# Side-chain edits in a minibinder against an NTF2 fold immunity protein

The target was an NTF2 fold immunity protein domain-containing protein from Enterobacterales, possibly a single domain of it. Its binding site combined loops with parts of helices and strands.

Target sequence: MTELSKAEKVLKEFIIQMNQWELKYYPLFRNEGMTAYKDAAKKELDDIYTLFCTKKERKQGRQVSLSCGEPPEYSPDEEVLSNELNKNKCVFITQQHTGFKNQYRYTLQFKNDEWRIDKKEWFDDKWKQAYL

Starting minibinder, 94 residues: MSPELAKVMKRLVSAAKAISGAEAVMEIFMEINADELAEIIANMSPADQEVVKFYNRIHEFPFQEITKEKEEKGEPDAKNAAEILDVVVKFINS

The predicted pose of the binder on its target:
């Protein structure tokens, strides 16, 4: 397995795990209230970030807000359009086919024998900061 | 719509497209009242309305939780938060 394909696997698995998290917790929050499941949802989401993302404090995004919806914002049909590997960094540009239908730019870093997602950007005339 | 409200509208659309967290967007909401939010929504393009509607739908529960916490703590903006949330829920369901 090439380093590029390893990095792409990390990105795609992150998207799948985020999709599954939303599918699990949306009906629980809807039917029984966010308070009842907030701690479990937070813990499971933190575990996903621990597995797939670089270690840094994220003050915005799903890890903080616990947002989830129907349909989910992350979807496994998100398509990788291009990739670029440069030593310890790998950049993927994707097309979202559901939700916001944005193009995203994900930057992954290689450290400690593993690829991890460091940041996400969205395209609107130029690349702008997004949140995982 | 006033130039001041137009700037808030642009910030809301940008935050929605960036998938900003619910807390950051709630801070933007607290800069306006419910009537002003209704005016902002009415002046959005159909495309921006769809983006913001989807954003609000995925953040409905966090917005409800933040509003509930403001009410429980007796925060001075709790009433405005509840009124803003009513507009958001109506927009999601429109």
């Amino acid at each position: 397995m090439t380093e590029l394909s390893k990095a792409e696997k990390v990105l795609k698995e992150f998207i799948i795990q985020m999709n599954q998290w939303e599918l699990k917790y949306y009906p629980l929050f809807r039917n029984e209230g966010m308070t009842a499941y907030k701690d479990a949802a937070k813990k499971e989401l933190d575990d996903i970030y621990t597995l797939f993302c670089t270690k840094k404090e994220r003050k915005q995004g799903r890890q903080v807000s616990l947002s989830c919806g129907e349909p989910p914002e992350y979807s496994p049909d998100e398509e990788v359009l291009s990739n670029e590997l440069n030593k310890n960094k790998c950049v993927f540009i994707t097309q979202q086919h559901t939700g916001f239908k944005n193009q995203y730019r994900y930057t992954l870093q290689f450290k400690n024998d593993e690829w991890r997602i460091d940041k996400k950007e969205w395209f609107d005339d130029k690349w702008k900061q997004a949140y995982l | 719509m006033s130039p001041e409200l137009a700037k808030v509208m642009k910030r809301l659309v940008s935050a929605a497209k960036a998938i900003s967290g619910a807390e950051a967007v709630m801070e933007i909401f607290m800069e306006i009242n419910a009537d002003e939010l209704a005016e902002i929504i009415a002046n959005m393009s159909p495309a921006d309305q769809e983006v913001v509607k989807f954003y609000n739908r995925i953040h409905e529960f966090p917005f409800q939780e933040i509003t509930k916490e403001k009410e429980e703590k007796g925060e001075p903006d709790a009433k405005n938060a509840a009124e803003i949330l009513d507009v958001v829920v109506k927009f999601i369901n429109s």

Initially, the binder's first helix and following loop lay against target Gln60, Phe100, Trp122 and Tyr131. Its fourth helix ran from target Phe100, past Ser67 to Glu73, to a helical patch around Phe29. All structures and outcomes here were computed, not measured, and real binding may differ. Each round edited the incumbent, the best binder so far.

## Round 1: Phe54Ser and Ile58Arg

In the fourth helix, Phe54 had rested against target Pro71, Glu73, Gly99 and Phe100, while Ile58 touched Gly69 and Phe100 and shared a backbone hydrogen bond with Cys68. The variant with Phe54Ser and Ile58Arg was predicted to bind more loosely than the incumbent. It could not be placed reliably, perhaps because two hydrophobic contact residues had become polar.

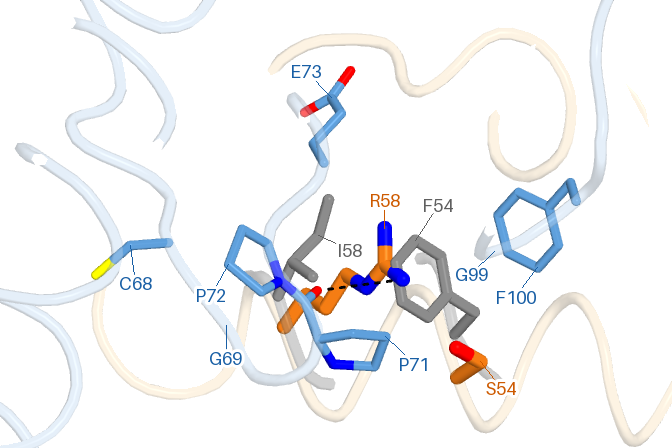
Ile58Arg and Phe54Ser, old side chains gray and new orange, with target residues including Cys68, Pro71 and Phe100 in blue. These views use one predicted model apiece and draw its polar contacts as dashes; the description keeps to bonds found in a majority of the models.

## Round 2: Gly21Leu and Tyr55Val

The backbone of loop residue Gly21 had hydrogen-bonded to target Gln60, and Tyr55 in the fourth helix had touched target Phe100. Gly21Leu with Tyr55Val was expected to weaken the complex. No dependable binding geometry emerged, leaving the cause unresolved.

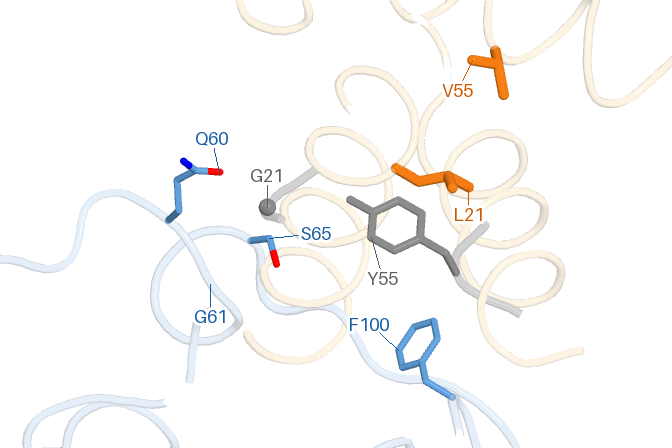
Gly21Leu and Tyr55Val, overlaid on the earlier pose, near target Gln60 and Phe100.

## Round 3: Ile19Gly, Gly21Ser and Val51Gly

In the loop, Ile19 had contacted target Glu73, Phe100 and Tyr104, and Gly21 had bonded to Gln60. Val51, in the fourth helix, also met target Phe100. With Ile19Gly, Gly21Ser and Val51Gly, the modelled binder far outperformed the incumbent and replaced it.

Both new glycines only grazed the target, while Ser21 added a hydrogen bond to target Gln60 and contact with Val64. Target Phe100 now met binder Ala16 and Lys17 and no longer Phe54, and binder Ala18 settled against target Tyr131. Removing bulk may have let the first helix seat more closely, although no single edit could be credited.

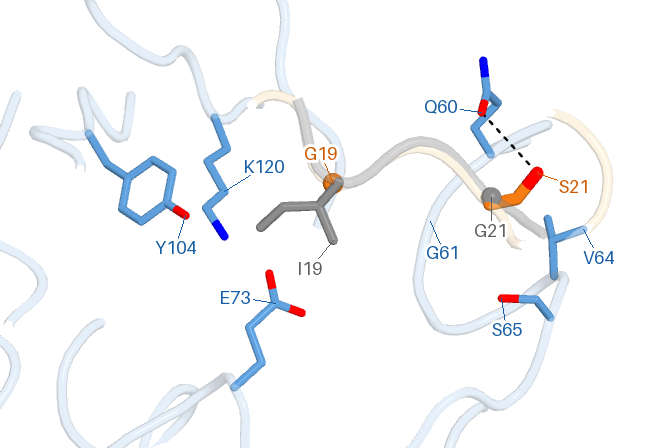
Gly21Ser and Ile19Gly with target Gln60, Val64, Glu73 and Tyr104.

## Round 4: Ser20Lys, Arg57Met and Phe61Met

Loop residue Ser20 had brushed target Gln60 and Tyr131. In the fourth helix, Arg57 had skimmed target Cys68 and Glu70, while Phe61 nestled against Tyr26, Phe29, Arg30 and Met34. With all three edits, predicted binding fell sharply. The binder's placement became uncertain, and loss of aromatic packing at position 61 was one plausible cause.

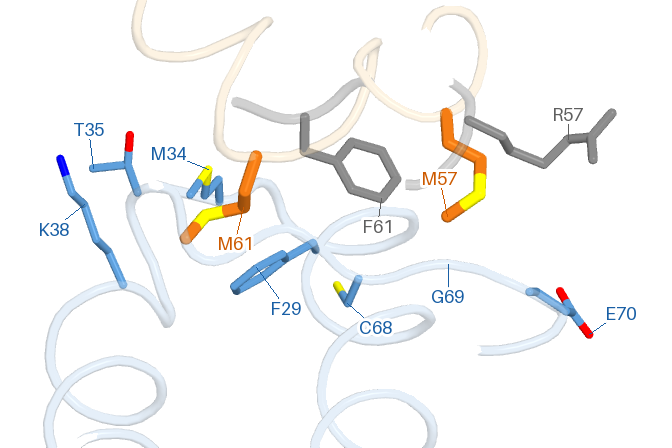
Phe61Met and Arg57Met, overlaid on the earlier pose, near target Phe29, Met34 and Glu70.

## Round 5: Lys17Glu, Ser20Asn and Glu23Met

Lys17, in the first helix, had lain against target Phe100 and Trp122, its backbone bonded to Asn102. Ser20 had brushed target Gln60 and Tyr131, and second-helix Glu23 had touched target Ser65. Against the incumbent, the variant's computed binding was far worse.

Glu17 kept the lysine's contacts and Asn20 grazed target Tyr131, but Met23 found no steady partner. Binder Ala18 and Ser21 lost their backbone hydrogen bonds to the target, suggesting that this segment had shifted.

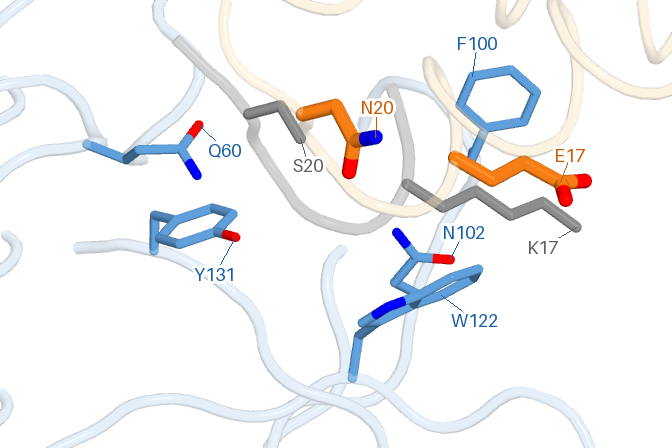
Lys17Glu and Ser20Asn with target Phe100, Trp122 and Tyr131.

## Round 6: Lys17Tyr and Phe54Lys

Lys17 had engaged target Phe100, Asn102 and Trp122, and Phe54 had covered target Pro71, Glu73, Thr98 and Gly99. Lys17Tyr with Phe54Lys gave a looser predicted binder than the incumbent.

Tyr17 preserved the existing contacts, whereas Lys54 made no lasting ones, and binder Tyr55 replaced Val52 against target Phe100. A flexible, charged chain probably substituted poorly for a ring lying against proline.

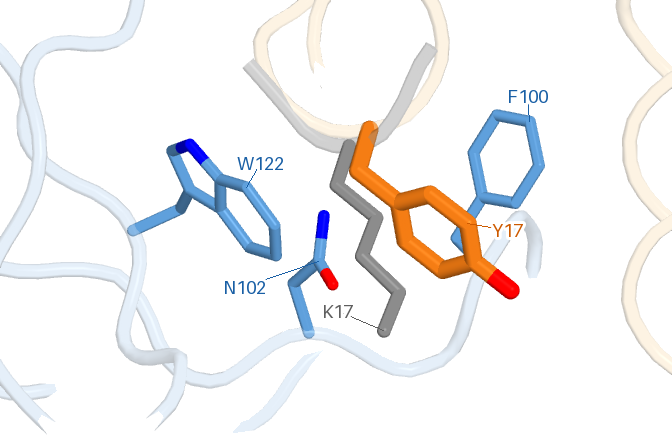
Lys17Tyr with target Phe100, Asn102 and Trp122.

## Round 7: Lys17Gln and Ala22Tyr

Lys17 again started against target Phe100, Asn102 and Trp122, while second-helix Ala22 just reached target Ser65. Lys17Gln with Ala22Tyr was expected to weaken the complex greatly.

Gln17 retained its partners and Tyr22 leaned on target Ser65, but binder Ala18, Phe54 and Ile58 lost packing against Tyr131, Pro71 and Cys68, respectively. The added bulk may have pushed the surfaces apart.

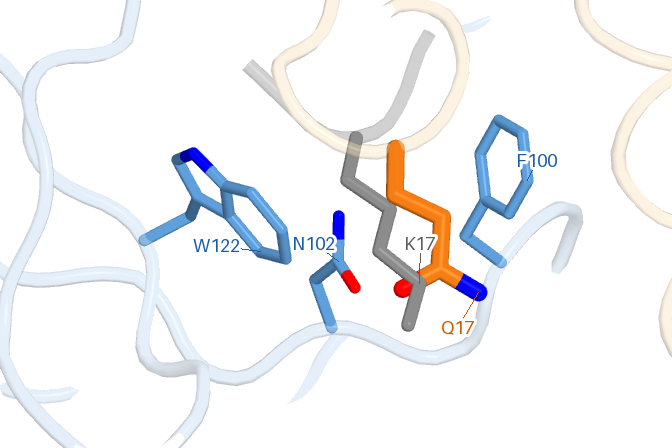
Lys17Gln with target Phe100, Asn102 and Trp122.

## Round 8: Ala24Arg and Ile58Tyr

Ala24, in the second helix, had grazed target Gln60, and Ile58 had contacted target Cys68, Gly69 and Glu73. With Ala24Arg and Ile58Tyr, the modelled binder underperformed the incumbent.

Arg24 rested on target Gln60, and Tyr58 added hydrogen bonds to target Ser67 and the backbone of Pro71 and Glu73. Binder Pro62 lost its packing against Ser67, but the otherwise richer contacts did not explain the decline.

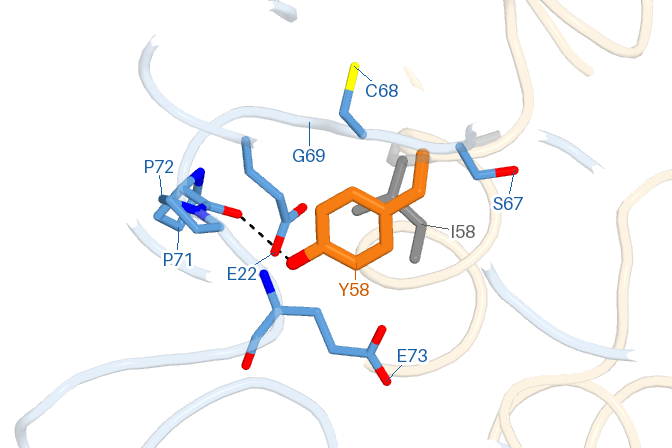
Ile58Tyr with target Ser67, Cys68, Pro71 and Glu73.

## Round 9: Lys17Tyr, Ala18Tyr and Ser21Leu

Lys17 and Ala18 had both touched target Trp122, with Ala18 also pairing backbones with Tyr131. Ser21 had engaged target Gln60 and Val64. With the three edits in place, predicted binding dropped steeply. No trustworthy arrangement was found, possibly because this closely fitted segment lacked room for larger side chains.

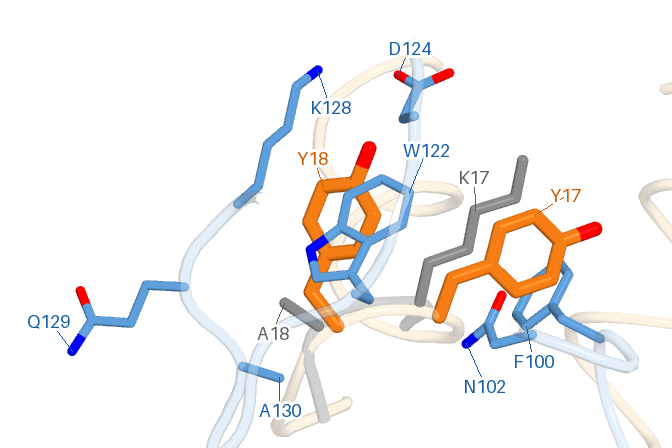
Ala18Tyr and Lys17Tyr, overlaid on the earlier pose, near target Phe100, Trp122 and Ala130.

## Round 10: Ser20Ala, Val52Phe and Phe54Tyr

Ser20 had brushed target Gln60 and Tyr131, fourth-helix Val52 had met target Phe100, and Phe54 had covered the target around Pro71 and Gly99. The variant's computed binding was about equal to that of the incumbent, which stayed.

Ala20 lay against target Tyr131, Phe52 only skimmed Phe100, and Tyr54 hydrogen-bonded to the target backbone at Pro71, Pro72 and Glu73. Binder Glu65 lost contact with target Met34. The new bonds may merely have repaid the cost of displacing water.

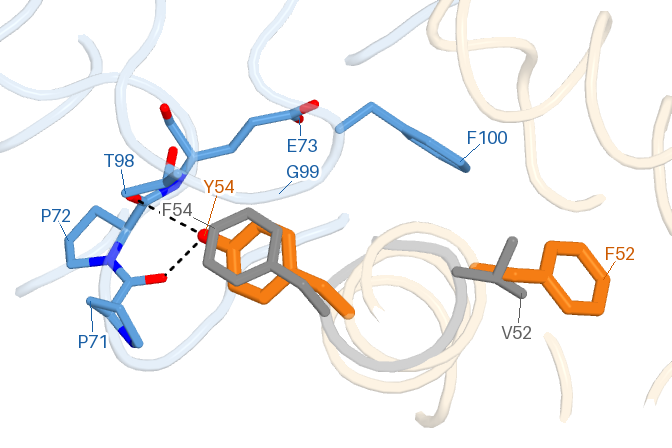
Phe54Tyr and Val52Phe with target Pro71, Glu73 and Phe100.

## Round 11: Ala16Ile, Gly51Leu and Phe61Trp

First-helix Ala16 had touched target Phe100, which Gly51 only grazed, and Phe61 had occupied the target's helical patch. The three edits yielded a much looser predicted binder.

Binder Ile16, Leu51, Phe54 and Tyr55 all pressed on target Phe100, while Lys17 lost it and Ala18 lost its hold on target Tyr131. Trp61 kept target Phe29 and Met34 but not Tyr26 or Arg30. Crowding seemed to have partly reversed the rearrangement of round 3.

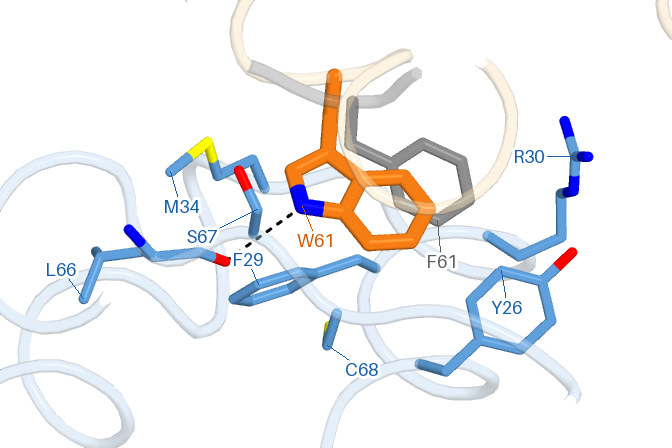
Phe61Trp with target Tyr26, Phe29, Arg30 and Met34.

## Round 12: Asp48Asn and Phe54His

In the fourth helix, Asp48 had scarcely reached target Phe100, while Phe54 covered target Pro71, Glu73, Thr98 and Gly99. Asp48Asn with Phe54His was expected to strengthen the complex, and both were carried forward.

Asn48 remained peripheral. His54 lay against target Pro71 and Gly99 and hydrogen-bonded to the Pro71 backbone, although binder Ser21 and Ile58 each lost some packing. A compact polar ring plausibly suited this exposed backbone, but removing the charge at position 48 may also have helped.

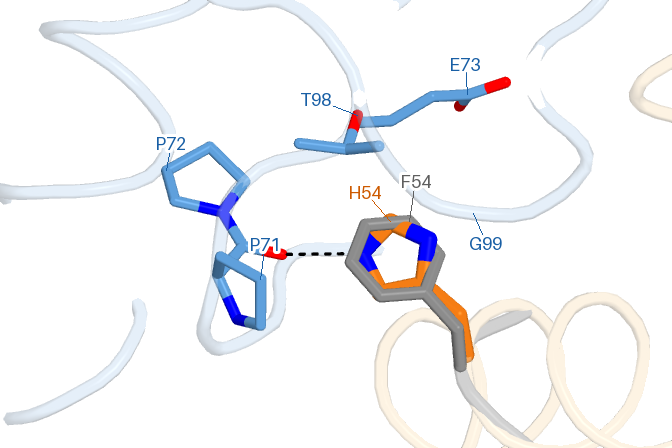
Phe54His with target Pro71, Glu73 and Gly99.

## Round 13: Ala18Leu, His54Ile and Ile58Tyr

Ala18 had contacted target Trp122 and Tyr131, His54 had bonded to target Pro71, and Ile58 had met target Ser67, Cys68 and Glu73. With all three replaced, the modelled binder fell far short of the incumbent.

Leu18 additionally reached target Ala130, and Tyr58 again bonded to the target backbone, but Ile54 retained only Gly99. Binder Ala22 and Glu23 lost hydrogen bonds to target Ser65, and binder Glu50 lost its salt bridge with Lys101. These losses apparently outweighed the local gains.

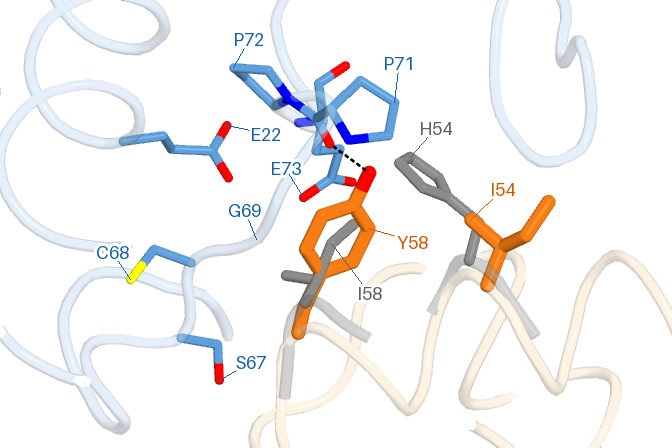
Ile58Tyr and His54Ile with target Cys68, Pro71 and Glu73.

## Round 14: Val52Phe

Val52 had rested against target Phe100. With Val52Phe alone, predicted binding rose, and the variant became the incumbent. Phe52 made only glancing contact with Phe100, so the contacts did not explain the gain. In round 10, accompanying edits or the different background may have masked this benefit.

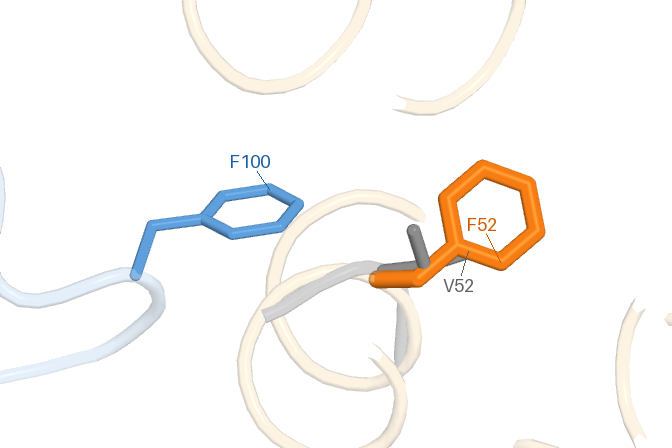
Val52Phe with target Phe100.

## Round 15: Arg57Glu

Arg57 had lightly touched target Cys68, Gly69 and Glu70. Against the incumbent, Arg57Glu was computed to be roughly equivalent and was not kept. Glu57 grazed the same residues and Pro71, probably too lightly for the charge reversal to matter.

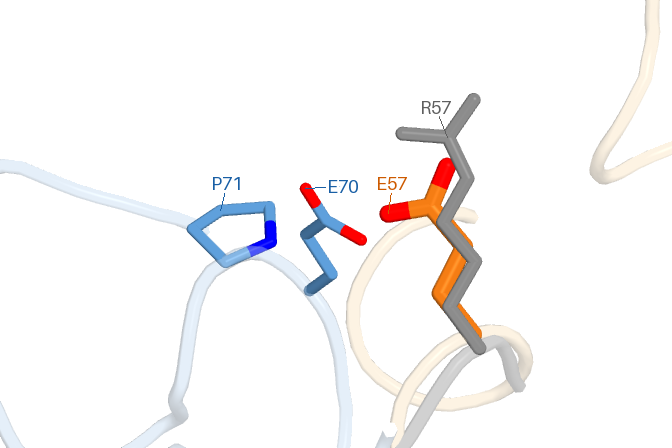
Arg57Glu with target Glu70 and Pro71.

## Round 16: Glu65Arg

Glu65, in the fourth helix, had leaned on target Met34. The Glu65Arg variant was predicted to bind about as tightly as the incumbent, which was retained. Arg65 kept that contact, suggesting that the side chain's hydrocarbon portion mattered more than its charge.

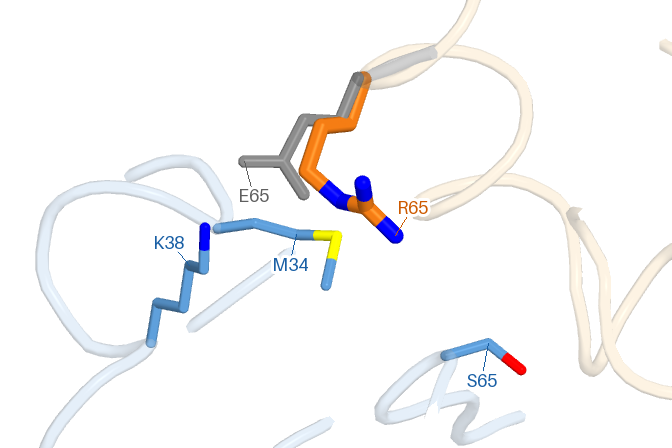
Glu65Arg with target Met34, Lys38 and Ser65.

## What the target favored

The best design carried Ile19Gly, Gly21Ser, Asp48Asn, Val51Gly, Val52Phe and Phe54His, and its predicted binding far exceeded that of the start.

Final sequence: MSPELAKVMKRLVSAAKAGSSAEAVMEIFMEINADELAEIIANMSPANQEGFKHYNRIHEFPFQEITKEKEEKGEPDAKNAAEILDVVVKFINS

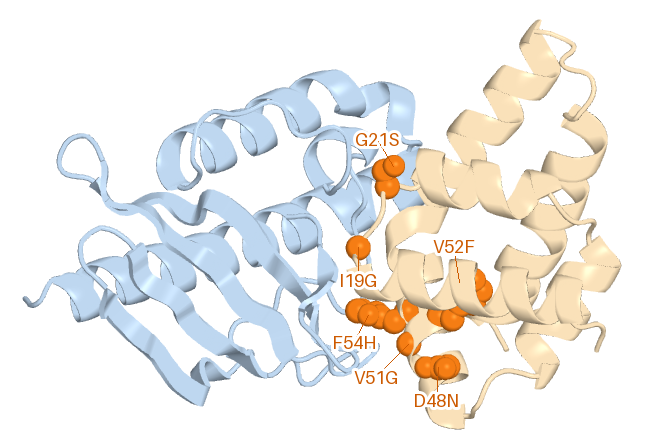
The final complex, target pale blue and binder pale orange, with side chains differing from the start as orange spheres.

The predictions favored an interface carried by two binder segments. In the first, Ala16, Lys17 and Ala18 fitted against the target's aromatic Phe100, Trp122 and Tyr131, while Ser21, Ala22 and Glu23 supplied hydrogen bonds to target Gln60 and Ser65. This segment fared best with glycines at 19 and 51 together with serine at 21.

Along the fourth helix, they favored a small polar ring at 54 against target Pro71, isoleucine at 58 pairing backbones with target Cys68, and phenylalanine at both 52 and 61. Binder Glu50, His59 and Pro62 also made contacts but were never varied, while positions 57 and 65 tolerated either charge.

The predictions disfavored bulk at 16, 18, 21, 22 and 51, non-aromatic residues at 54, and replacement of Lys17, Ile58 or Phe61, although all of this evidence came from combined edits. Extra local contacts generally failed to help when established ones were lost elsewhere on a broad scale.